# Reading a Mixed Surface: An Antibody Fv Against a PIN Domain

How do you bind a surface that is greasy in one place and charged in the next? Greasy patches want close, nonpolar cover, while charged ones want a partner of opposite sign. This site asks for both at once.

The target is a PIN domain-containing protein from Emticicia, possibly one domain of it. The binder is an antibody Fv. Every complex here is modelled and every outcome computed from those models; nothing is measured.

Target sequence: MKTYIVDANVLMSILISGKAVYRNLLKEYVFLSSDFAFIEIDKYQKVILQKAKLDNDSFKHFSYFVFSNVHFLPNYVIDENVKQKAIALVSDVDIKDVAYVALSMQLDITLLTRDQVLHDGLRKKGFRSIQMFDDFLRNA

Starting design, heavy and light variable domains: VH: QVQLQQPGAELVKPGASVKLSCKASGYTFTYSFMNWVKQRPGQGLEWIGNVFPLRGITNYNEKFKNKATLTVDTSSSTAYMQLSSLTSDDSAFYYCVRRYPGGKYYWGQGTLVTVSA VL: EIVMTQAAPSVPVTPGESVSISCRSSKSLVDEAGTSSLNWFLQRPGQSPQLLIYRVSNRASGVPDRFSGSGSETAFTLRTSRVEAEDVGVYYCMQRLEEPPTFGSGTKLELK

Here is the predicted structure of the unmutated complex.
Amino acid sequence: MKTYIVDANVLMSILISGKAVYRNLLKEYVFLSSDFAFIEIDKYQKVILQKAKLDNDSFKHFSYFVFSNVHFLPNYVIDENVKQKAIALVSDVDIKDVAYVALSMQLDITLLTRDQVLHDGLRKKGFRSIQMFDDFLRNA
Amino acid sequence: QVQLQQPGAELVKPGASVKLSCKASGYTFTYSFMNWVKQRPGQGLEWIGNVFPLRGITNYNEKFKNKATLTVDTSSSTAYMQLSSLTSDDSAFYYCVRRYPGGKYYWGQGTLVTVSA
Amino acid sequence: EIVMTQAAPSVPVTPGESVSISCRSSKSLVDEAGTSSLNWFLQRPGQSPQLLIYRVSNRASGVPDRFSGSGSETAFTLRTSRVEAEDVGVYYCMQRLEEPPTFGSGTKLELK
């Protein structure tokens, strides 16, 4: 699979690390996300800047590159019945993840996450379109 | 209900280009990937690429990256594939294909492209 | 890319017989979750392909229960019991583990 969905936590991890390997990954793969990720990243903007490994000028350039190479999709591309199935899956784990899980269901595209509890919990419930980001990186 | 309409045949000359159409109905065109598949007689099926119409996001099989160009016209709910620099190897059936959750695949009837002098 | 091999180009059959169609992949199709991304399609004469089986063993909607799939890692089998005239056509396996998704060369089921 060359197309993946990433959640806000994966995106924030990329931004904080600033590693050159991510420039290659963002050009080699097609990454989608929910436009809800903008709300989450904005909420943690100060934390991201505090933890960022790049200096301010390099971080601005890298952030522009990241946001220019990820496709953010609006919530309305997801059918209402799919949204309800996603809510049922994630309601006892973390409701913030519903946007990404629903998008993964709708498009039949694997969600990359750093949340081991979400990953394991959803797989136990039969949702298989989810993979740990670290596992993806080892095989990329 | 869900229908993907393709013209039945195209006859073209070597070296020319052809633009194949796939008109979608019965679902919201812009919210699904449209896939394209090549089938040469006796040589099976090959995935060419796909497009997400809402954003114009494309993915190509590397084998077809310099052969096929995938576009959409959202106002007419139509996906297009342009094949360039045609040779006899391009003579084939070409299908548009939509996937939907629950193991559902919707195929067009296919367009037979014949490249002949 | 992953090469999918269907060794038999055709299988002659008498109606009412059981048949098996084999498919091999050049690489394990097991993903990180321990599931294999292997689908089966049937293309009847003059028709577009239709999905029969997804993820090795799951029948698509409307597919008769005489169709079943099995296998793991690199070796996969489609079985159909009590073959009917409508089962005539070309059967393709397909992997969706990696892009590009790739198809086997096809196995034609023919009436004797």

Binder residues carry the prefix H: or L:, and residues without a prefix belong to the target. Numbering runs sequentially along each chain, so it is not an antibody scheme.

On the target, Leu32, Leu73, Tyr76, Val77 and Ile109 offer nonpolar surface. Asp108 and Asp135 bring negative charge, and Lys85, Arg123 and Arg128 bring positive charge. In the starting model, the heavy chain covers most of the greasy part, and the light chain reaches toward the arginines and the target's first residues.

Each mutant is built on the template, our best design so far. A mutant predicted to be better becomes the new template; otherwise the template stays. Each heading names the substitutions, so pause there and guess.

## 1. H:p.Phe33Tyr

Regarding the target, the H:p.Phe33Tyr mutant is predicted to be a far worse binder than the template, which stays as it is. H:Phe33, in CDR-H1, packs against the target's Leu32 and Ile109. With tyrosine, the model no longer settles on a trustworthy placement. A likely reason is that the added hydroxyl sits poorly with nonpolar neighbors.

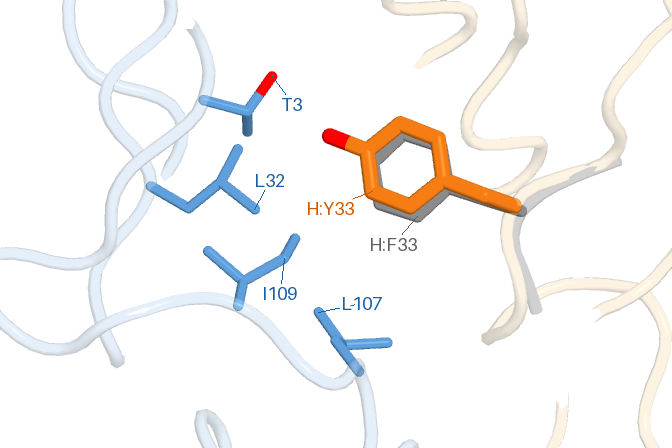
H:p.Phe33Tyr laid onto the earlier design's pose, with the old side chain gray, the new one orange, and target residues Thr3, Leu32, Leu107 and Ile109 blue. In every panel, a dashed line is a polar contact in that particular model; the text goes by what most predictions agree on, which may be fewer bonds.

## 2. H:p.Thr58Val

The interaction made by the H:p.Thr58Val mutant is predicted to gain strength over the template, so valine is carried forward. Position 58 is in CDR-H2, and neither side chain makes a steady contact with the target. Elsewhere, H:Phe33 loses its packing on Leu32, and L:Glu32 loses a hydrogen bond to Asn139. The contacts don't explain this gain.

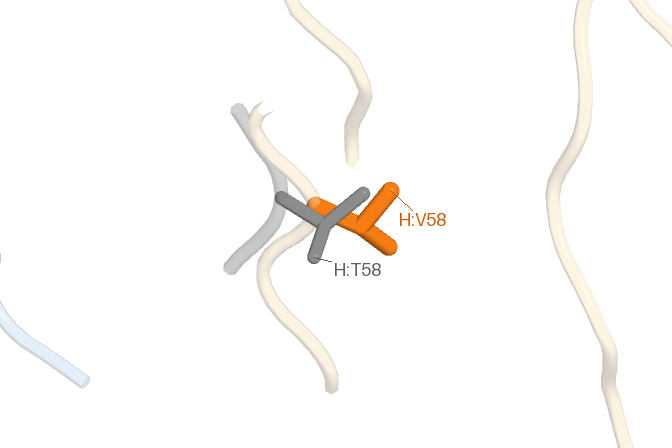
H:p.Thr58Val, with no target residue close enough to be drawn.

## 3. L:p.Glu32Ser/p.Thr35Asp

The model suggests that L:p.Glu32Ser/p.Thr35Asp leaves affinity for the target higher than before, and both substitutions join the template. Both are in CDR-L1. L:Glu32 packs on Gln131; the smaller serine only grazes His119, Ile130 and Gln131. L:Thr35 packs on Arg128, and aspartate keeps that contact while adding a salt bridge. Opposite charges meeting at Arg128 may well help, but the pair was tested together, so neither change can claim the gain.

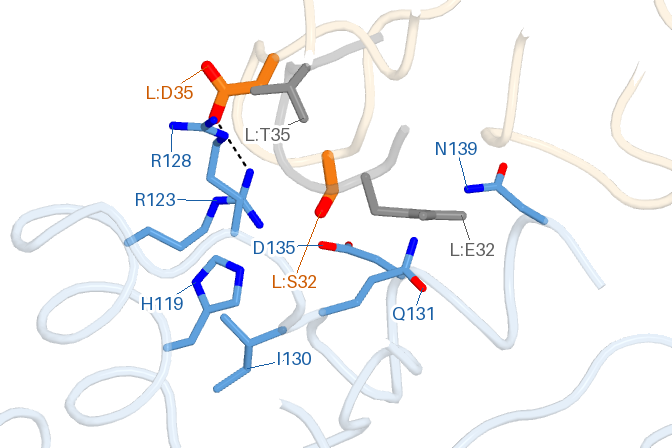
L:p.Glu32Ser/p.Thr35Asp, with target residues His119, Arg123, Arg128, Ile130, Gln131, Asp135 and Asn139.

## 4. H:p.Tyr31Gly with L:p.Asn58Leu

The thing to know about H:p.Tyr31Gly/L:p.Asn58Leu is that it is predicted to leave the interaction with the target about where it was. The template is kept. In CDR-H1, H:Tyr31 packs on Tyr76 and Val77, whereas glycine makes only slight contact with Val77 and Leu107. In CDR-L2, L:Asn58 has no steady contact, and leucine just brushes Arg128.

Meanwhile L:Asp31 gains a hydrogen bond to Gln131, and L:Ser32 gains one to Asn139 plus packing on Asp135. L:Ala33 lets go of Arg123. Perhaps the new polar contacts offset the lost aromatic ring.

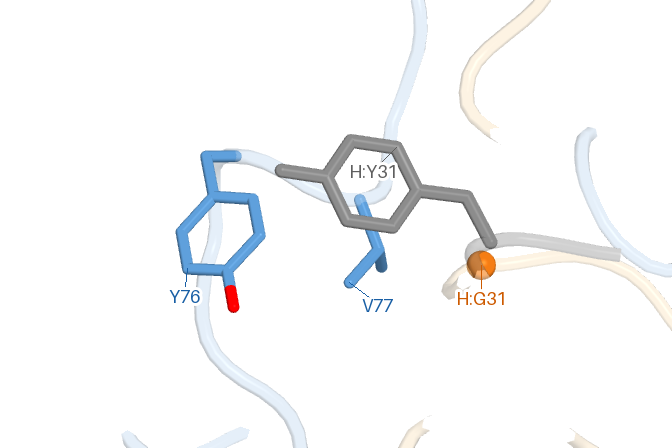
H:p.Tyr31Gly, with target residues Tyr76 and Val77.

## 5. L:p.Ala33Asp/p.Glu99Val

For the L:p.Ala33Asp/p.Glu99Val mutant, predicted affinity for the target relative to the template falls steeply, and the template stays. In CDR-L1, L:Ala33 packs on Arg123. In CDR-L3, L:Glu99 packs on Lys2 and hydrogen-bonds to its backbone. The mutant yields no dependable pose. Valine cannot offer the negative charge that glutamate holds beside Lys2, which may matter. Aspartate near Arg123 looks reasonable on charge alone, so its part in the loss remains open.

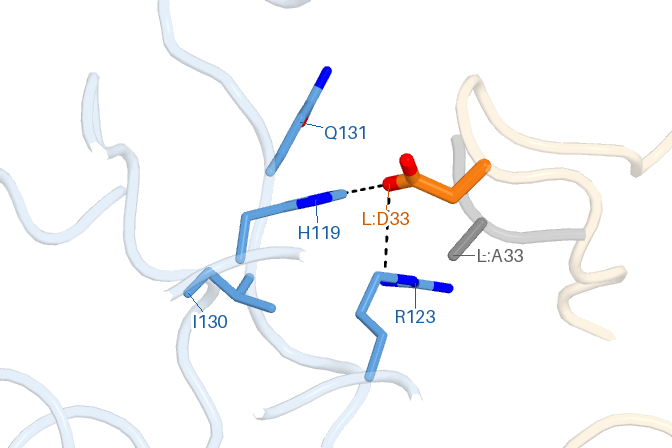
L:p.Ala33Asp, with target residues His119, Arg123, Ile130 and Gln131.

## 6. H:p.Leu54Met/p.Tyr100Ser

Regarding the target, the H:p.Leu54Met/p.Tyr100Ser mutant is predicted to be a far worse binder than the template, which is retained. In CDR-H2, H:Leu54 packs on Pro74; methionine keeps that and adds Tyr76 and Val77. In CDR-H3, H:Tyr100 packs on Asp79 and hydrogen-bonds to it, while serine has no steady contact. H:Pro101 picks up Val82. Serine's small size probably costs more than methionine gains, though the two were never separated.

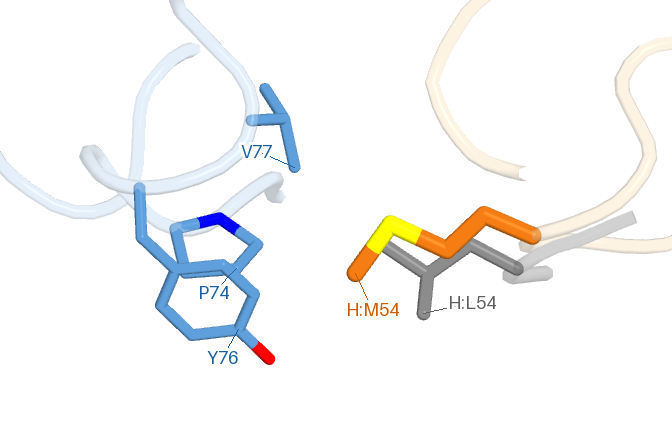
H:p.Leu54Met, with target residues Pro74, Tyr76 and Val77.

## 7. H:p.Pro101His/p.Gly102Glu

The interaction made by the H:p.Pro101His/p.Gly102Glu mutant is predicted to gain strength over the template, and both CDR-H3 substitutions are carried forward. H:Pro101 packs on Gln106; histidine instead packs on Val82, Lys85 and Met105. H:Gly102 has no steady contact, and glutamate forms a salt bridge with Lys85. That pairing of opposite charges is a plausible contributor, not an isolated one.

Other contacts shift too: H:Tyr100 now packs on Gln106, and L:Ser32 packs on Asp135 and hydrogen-bonds to Gln131, while L:Ala33 loses its packing on Arg123.

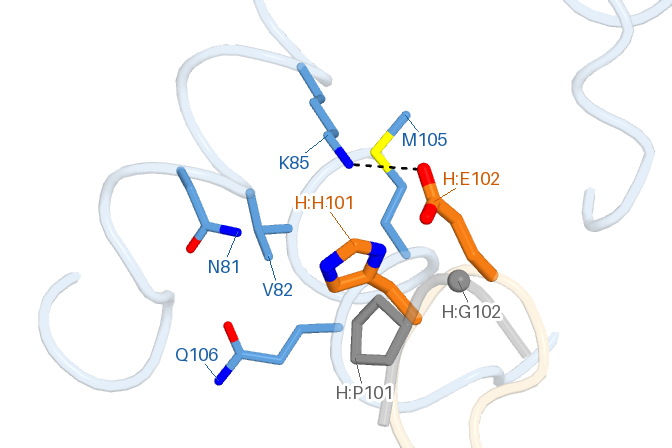
H:p.Pro101His/p.Gly102Glu, with target residues Asn81, Val82, Lys85, Met105 and Gln106.

## 8. L:p.Asp31Ser

The model suggests that L:p.Asp31Ser leaves affinity for the target far lower than before, so L:Asp31 stays in the template. This CDR-L1 residue makes only light contact with Gln131, yet with serine there is no reliable placement at all. So slight a contact doesn't account for so large a predicted loss.

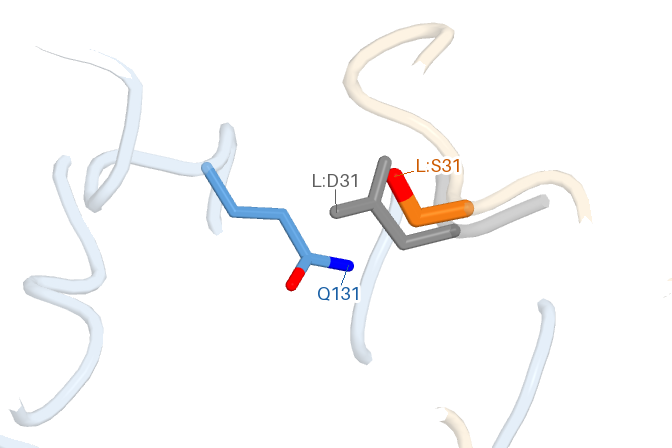
L:p.Asp31Ser, with target residue Gln131.

## 9. H:p.Asn59Ser/p.Arg99Ile

The thing to know about H:p.Asn59Ser/p.Arg99Ile is that it is predicted to leave the interaction with the target roughly unchanged. We keep the template. In CDR-H2, H:Asn59 lightly touches Thr3 and Val30; serine hydrogen-bonds to the backbone of Met1. In CDR-H3, H:Arg99 has a salt bridge with Asp108, which isoleucine replaces with packing alone.

On the light chain, the backbones of L:Arg96 and L:Leu97 gain hydrogen bonds to Lys2, and the L:Glu99 side chain gains one to the backbone of Met1. L:Leu97 gives up its backbone pairing with Met1, L:Ala33 its backbone hydrogen bond to Arg123, and H:Tyr100 its packing on Gln106. These gains may balance the lost charge pair.

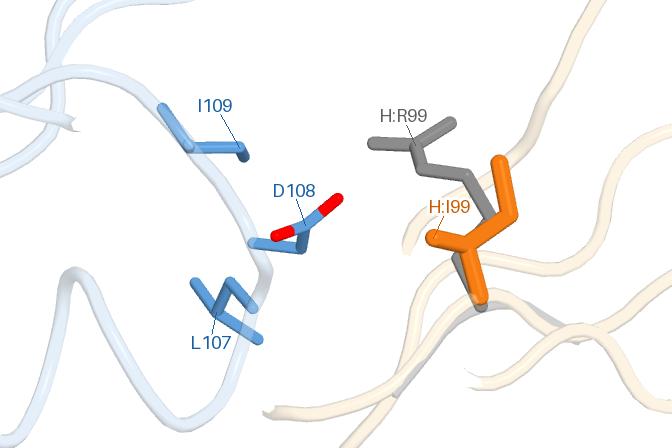
H:p.Arg99Ile, with target residues Leu107, Asp108 and Ile109.

## 10. L:p.Ser32Arg/p.Leu97Ile

For the L:p.Ser32Arg/p.Leu97Ile mutant, predicted affinity for the target relative to the template falls sharply, and the template stands. In CDR-L1, L:Ser32 hydrogen-bonds to Gln131 and packs on Asp135. In CDR-L3, L:Leu97 pairs backbone to backbone with Met1. The mutant has no convincing pose. Arginine's charge should suit Asp135, so charge doesn't explain the loss; its bulk might, but the pair leaves that unsettled.

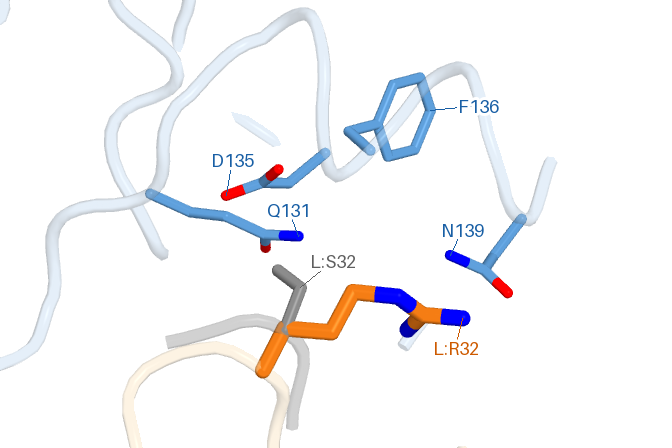
L:p.Ser32Arg, with target residues Gln131, Asp135, Phe136 and Asn139.

## 11. H:p.Leu54Ala/p.Arg99Lys

Regarding the target, the H:p.Leu54Ala/p.Arg99Lys mutant is predicted to be a worse binder than the template, which remains. H:Leu54 packs on Pro74, and alanine, probably too small, has no steady contact. H:Arg99 has its salt bridge with Asp108; lysine only skims Leu107 and Asp108.

H:Tyr31 trades Tyr76 for Leu73 and Pro74, H:Arg55 gains packing on His71, and H:His101 loses Val82 and Lys85. The blame can't be divided between the two substitutions.

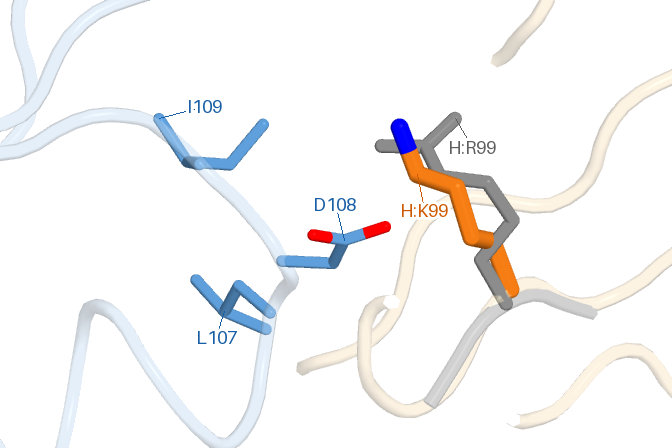
H:p.Arg99Lys, with target residues Leu107, Asp108 and Ile109.

## 12. H:p.Phe52Gln

The interaction made by the H:p.Phe52Gln mutant is predicted to lose a great deal of strength against the template, so phenylalanine stays. H:Phe52, in CDR-H2, packs on Leu73. Glutamine leaves the model without a credible pose, plausibly because a polar side chain is a poor match for that leucine.

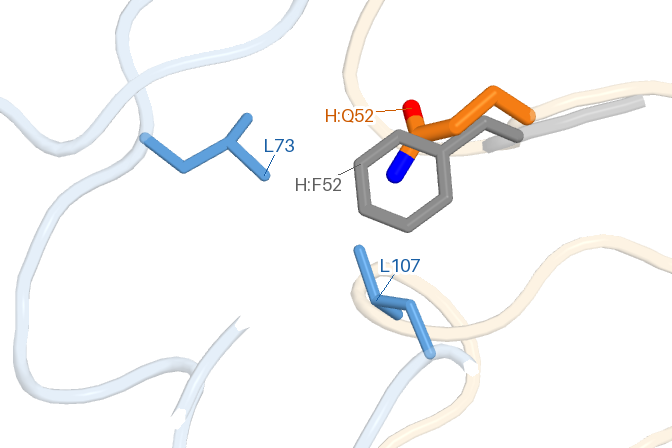
H:p.Phe52Gln laid onto the earlier design's pose, with target residues Leu73 and Leu107.

## 13. H:p.Tyr31Phe/p.Phe33Tyr

The model suggests that H:p.Tyr31Phe/p.Phe33Tyr leaves affinity for the target far lower than before, and the template holds. H:Tyr31 packs on Tyr76 and Val77, and H:Phe33 on Leu32 and Ile109. With both changed, no pose can be trusted. H:p.Phe33Tyr alone brought a similarly large predicted loss on the original template, so it may suffice here too. The effect of H:p.Tyr31Phe stays hidden.

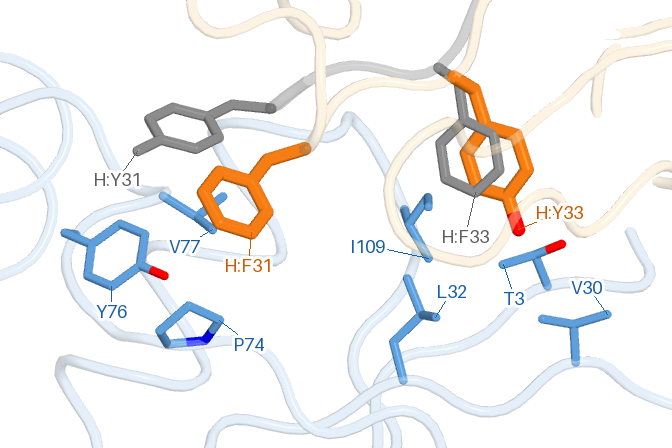
H:p.Tyr31Phe/p.Phe33Tyr laid onto the earlier design's pose, with target residues Thr3, Val30, Leu32, Pro74, Tyr76, Val77 and Ile109.

## 14. H:p.Tyr31His

The thing to know about H:p.Tyr31His is that it is predicted to strengthen the interaction with the target, and histidine enters the template. It keeps the packing on Tyr76 and Val77. Its side chain adds a hydrogen bond to the backbone of Val77, and its own backbone adds one to Gln106. A ring that is both aromatic and polar may suit this spot. There are costs: H:Tyr100 loses its packing on Gln106, and H:Lys104 now lies near Lys85, like charge beside like.

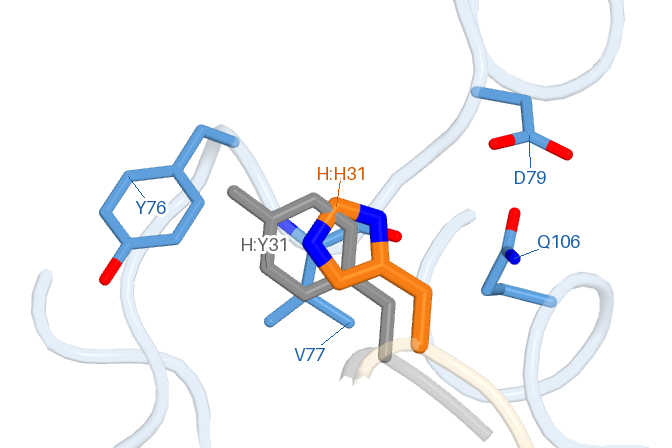
H:p.Tyr31His, with target residues Tyr76, Val77, Asp79 and Gln106.

## The final design

The last template is the best of the series, and it is predicted to bind far better than the starting design. It carries H:p.Tyr31His/p.Thr58Val/p.Pro101His/p.Gly102Glu and L:p.Glu32Ser/p.Thr35Asp.

Final design, heavy and light variable domains: VH: QVQLQQPGAELVKPGASVKLSCKASGYTFTHSFMNWVKQRPGQGLEWIGNVFPLRGIVNYNEKFKNKATLTVDTSSSTAYMQLSSLTSDDSAFYYCVRRYHEGKYYWGQGTLVTVSA VL: EIVMTQAAPSVPVTPGESVSISCRSSKSLVDSAGDSSLNWFLQRPGQSPQLLIYRVSNRASGVPDRFSGSGSETAFTLRTSRVEAEDVGVYYCMQRLEEPPTFGSGTKLELK

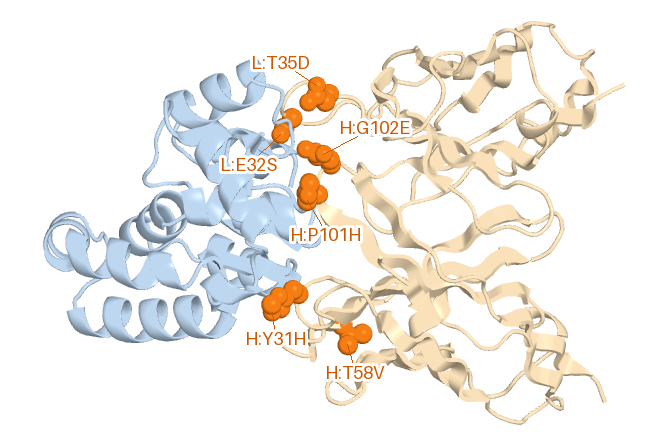
The whole final complex, target pale blue and binder pale orange, with the side chains that differ from the start as orange spheres.

## What this target wants from a binder

The predictions favor a nonpolar heavy-chain core. Keep phenylalanine at H:33, facing Leu32 and Ile109, and at H:52, facing Leu73; a hydroxyl at the first or an amide at the second is predicted to be very costly. At H:54, a side chain large enough to cover Pro74 seems wise, though both tests there were paired with another change. H:31 tolerates more, and histidine is the favored choice beside Tyr76 and Val77.

In CDR-H3, keep tyrosine at H:100 for Asp79, with the caution that its loss was tested only in a pair. Histidine at H:101 and glutamate at H:102 suit the surface around Lys85 as a pair. H:99 looks less strict, since isoleucine there, alongside a second change, came out level.

On the light chain, the predictions favor aspartate at L:35, near Arg123 and Arg128, with a small serine at L:32. Keep L:Asp31, even though its contacts don't say why. L:Arg96 faces Asp108 and was never varied. Be wary of changing L:Ala33, L:Leu97 or L:Glu99: each appeared in a pair with a large predicted loss, and none was tested alone.

Above all, avoid putting polar groups against the greasy patch, and match charge with opposite charge at the rim, remembering that charge alone did not predict every outcome.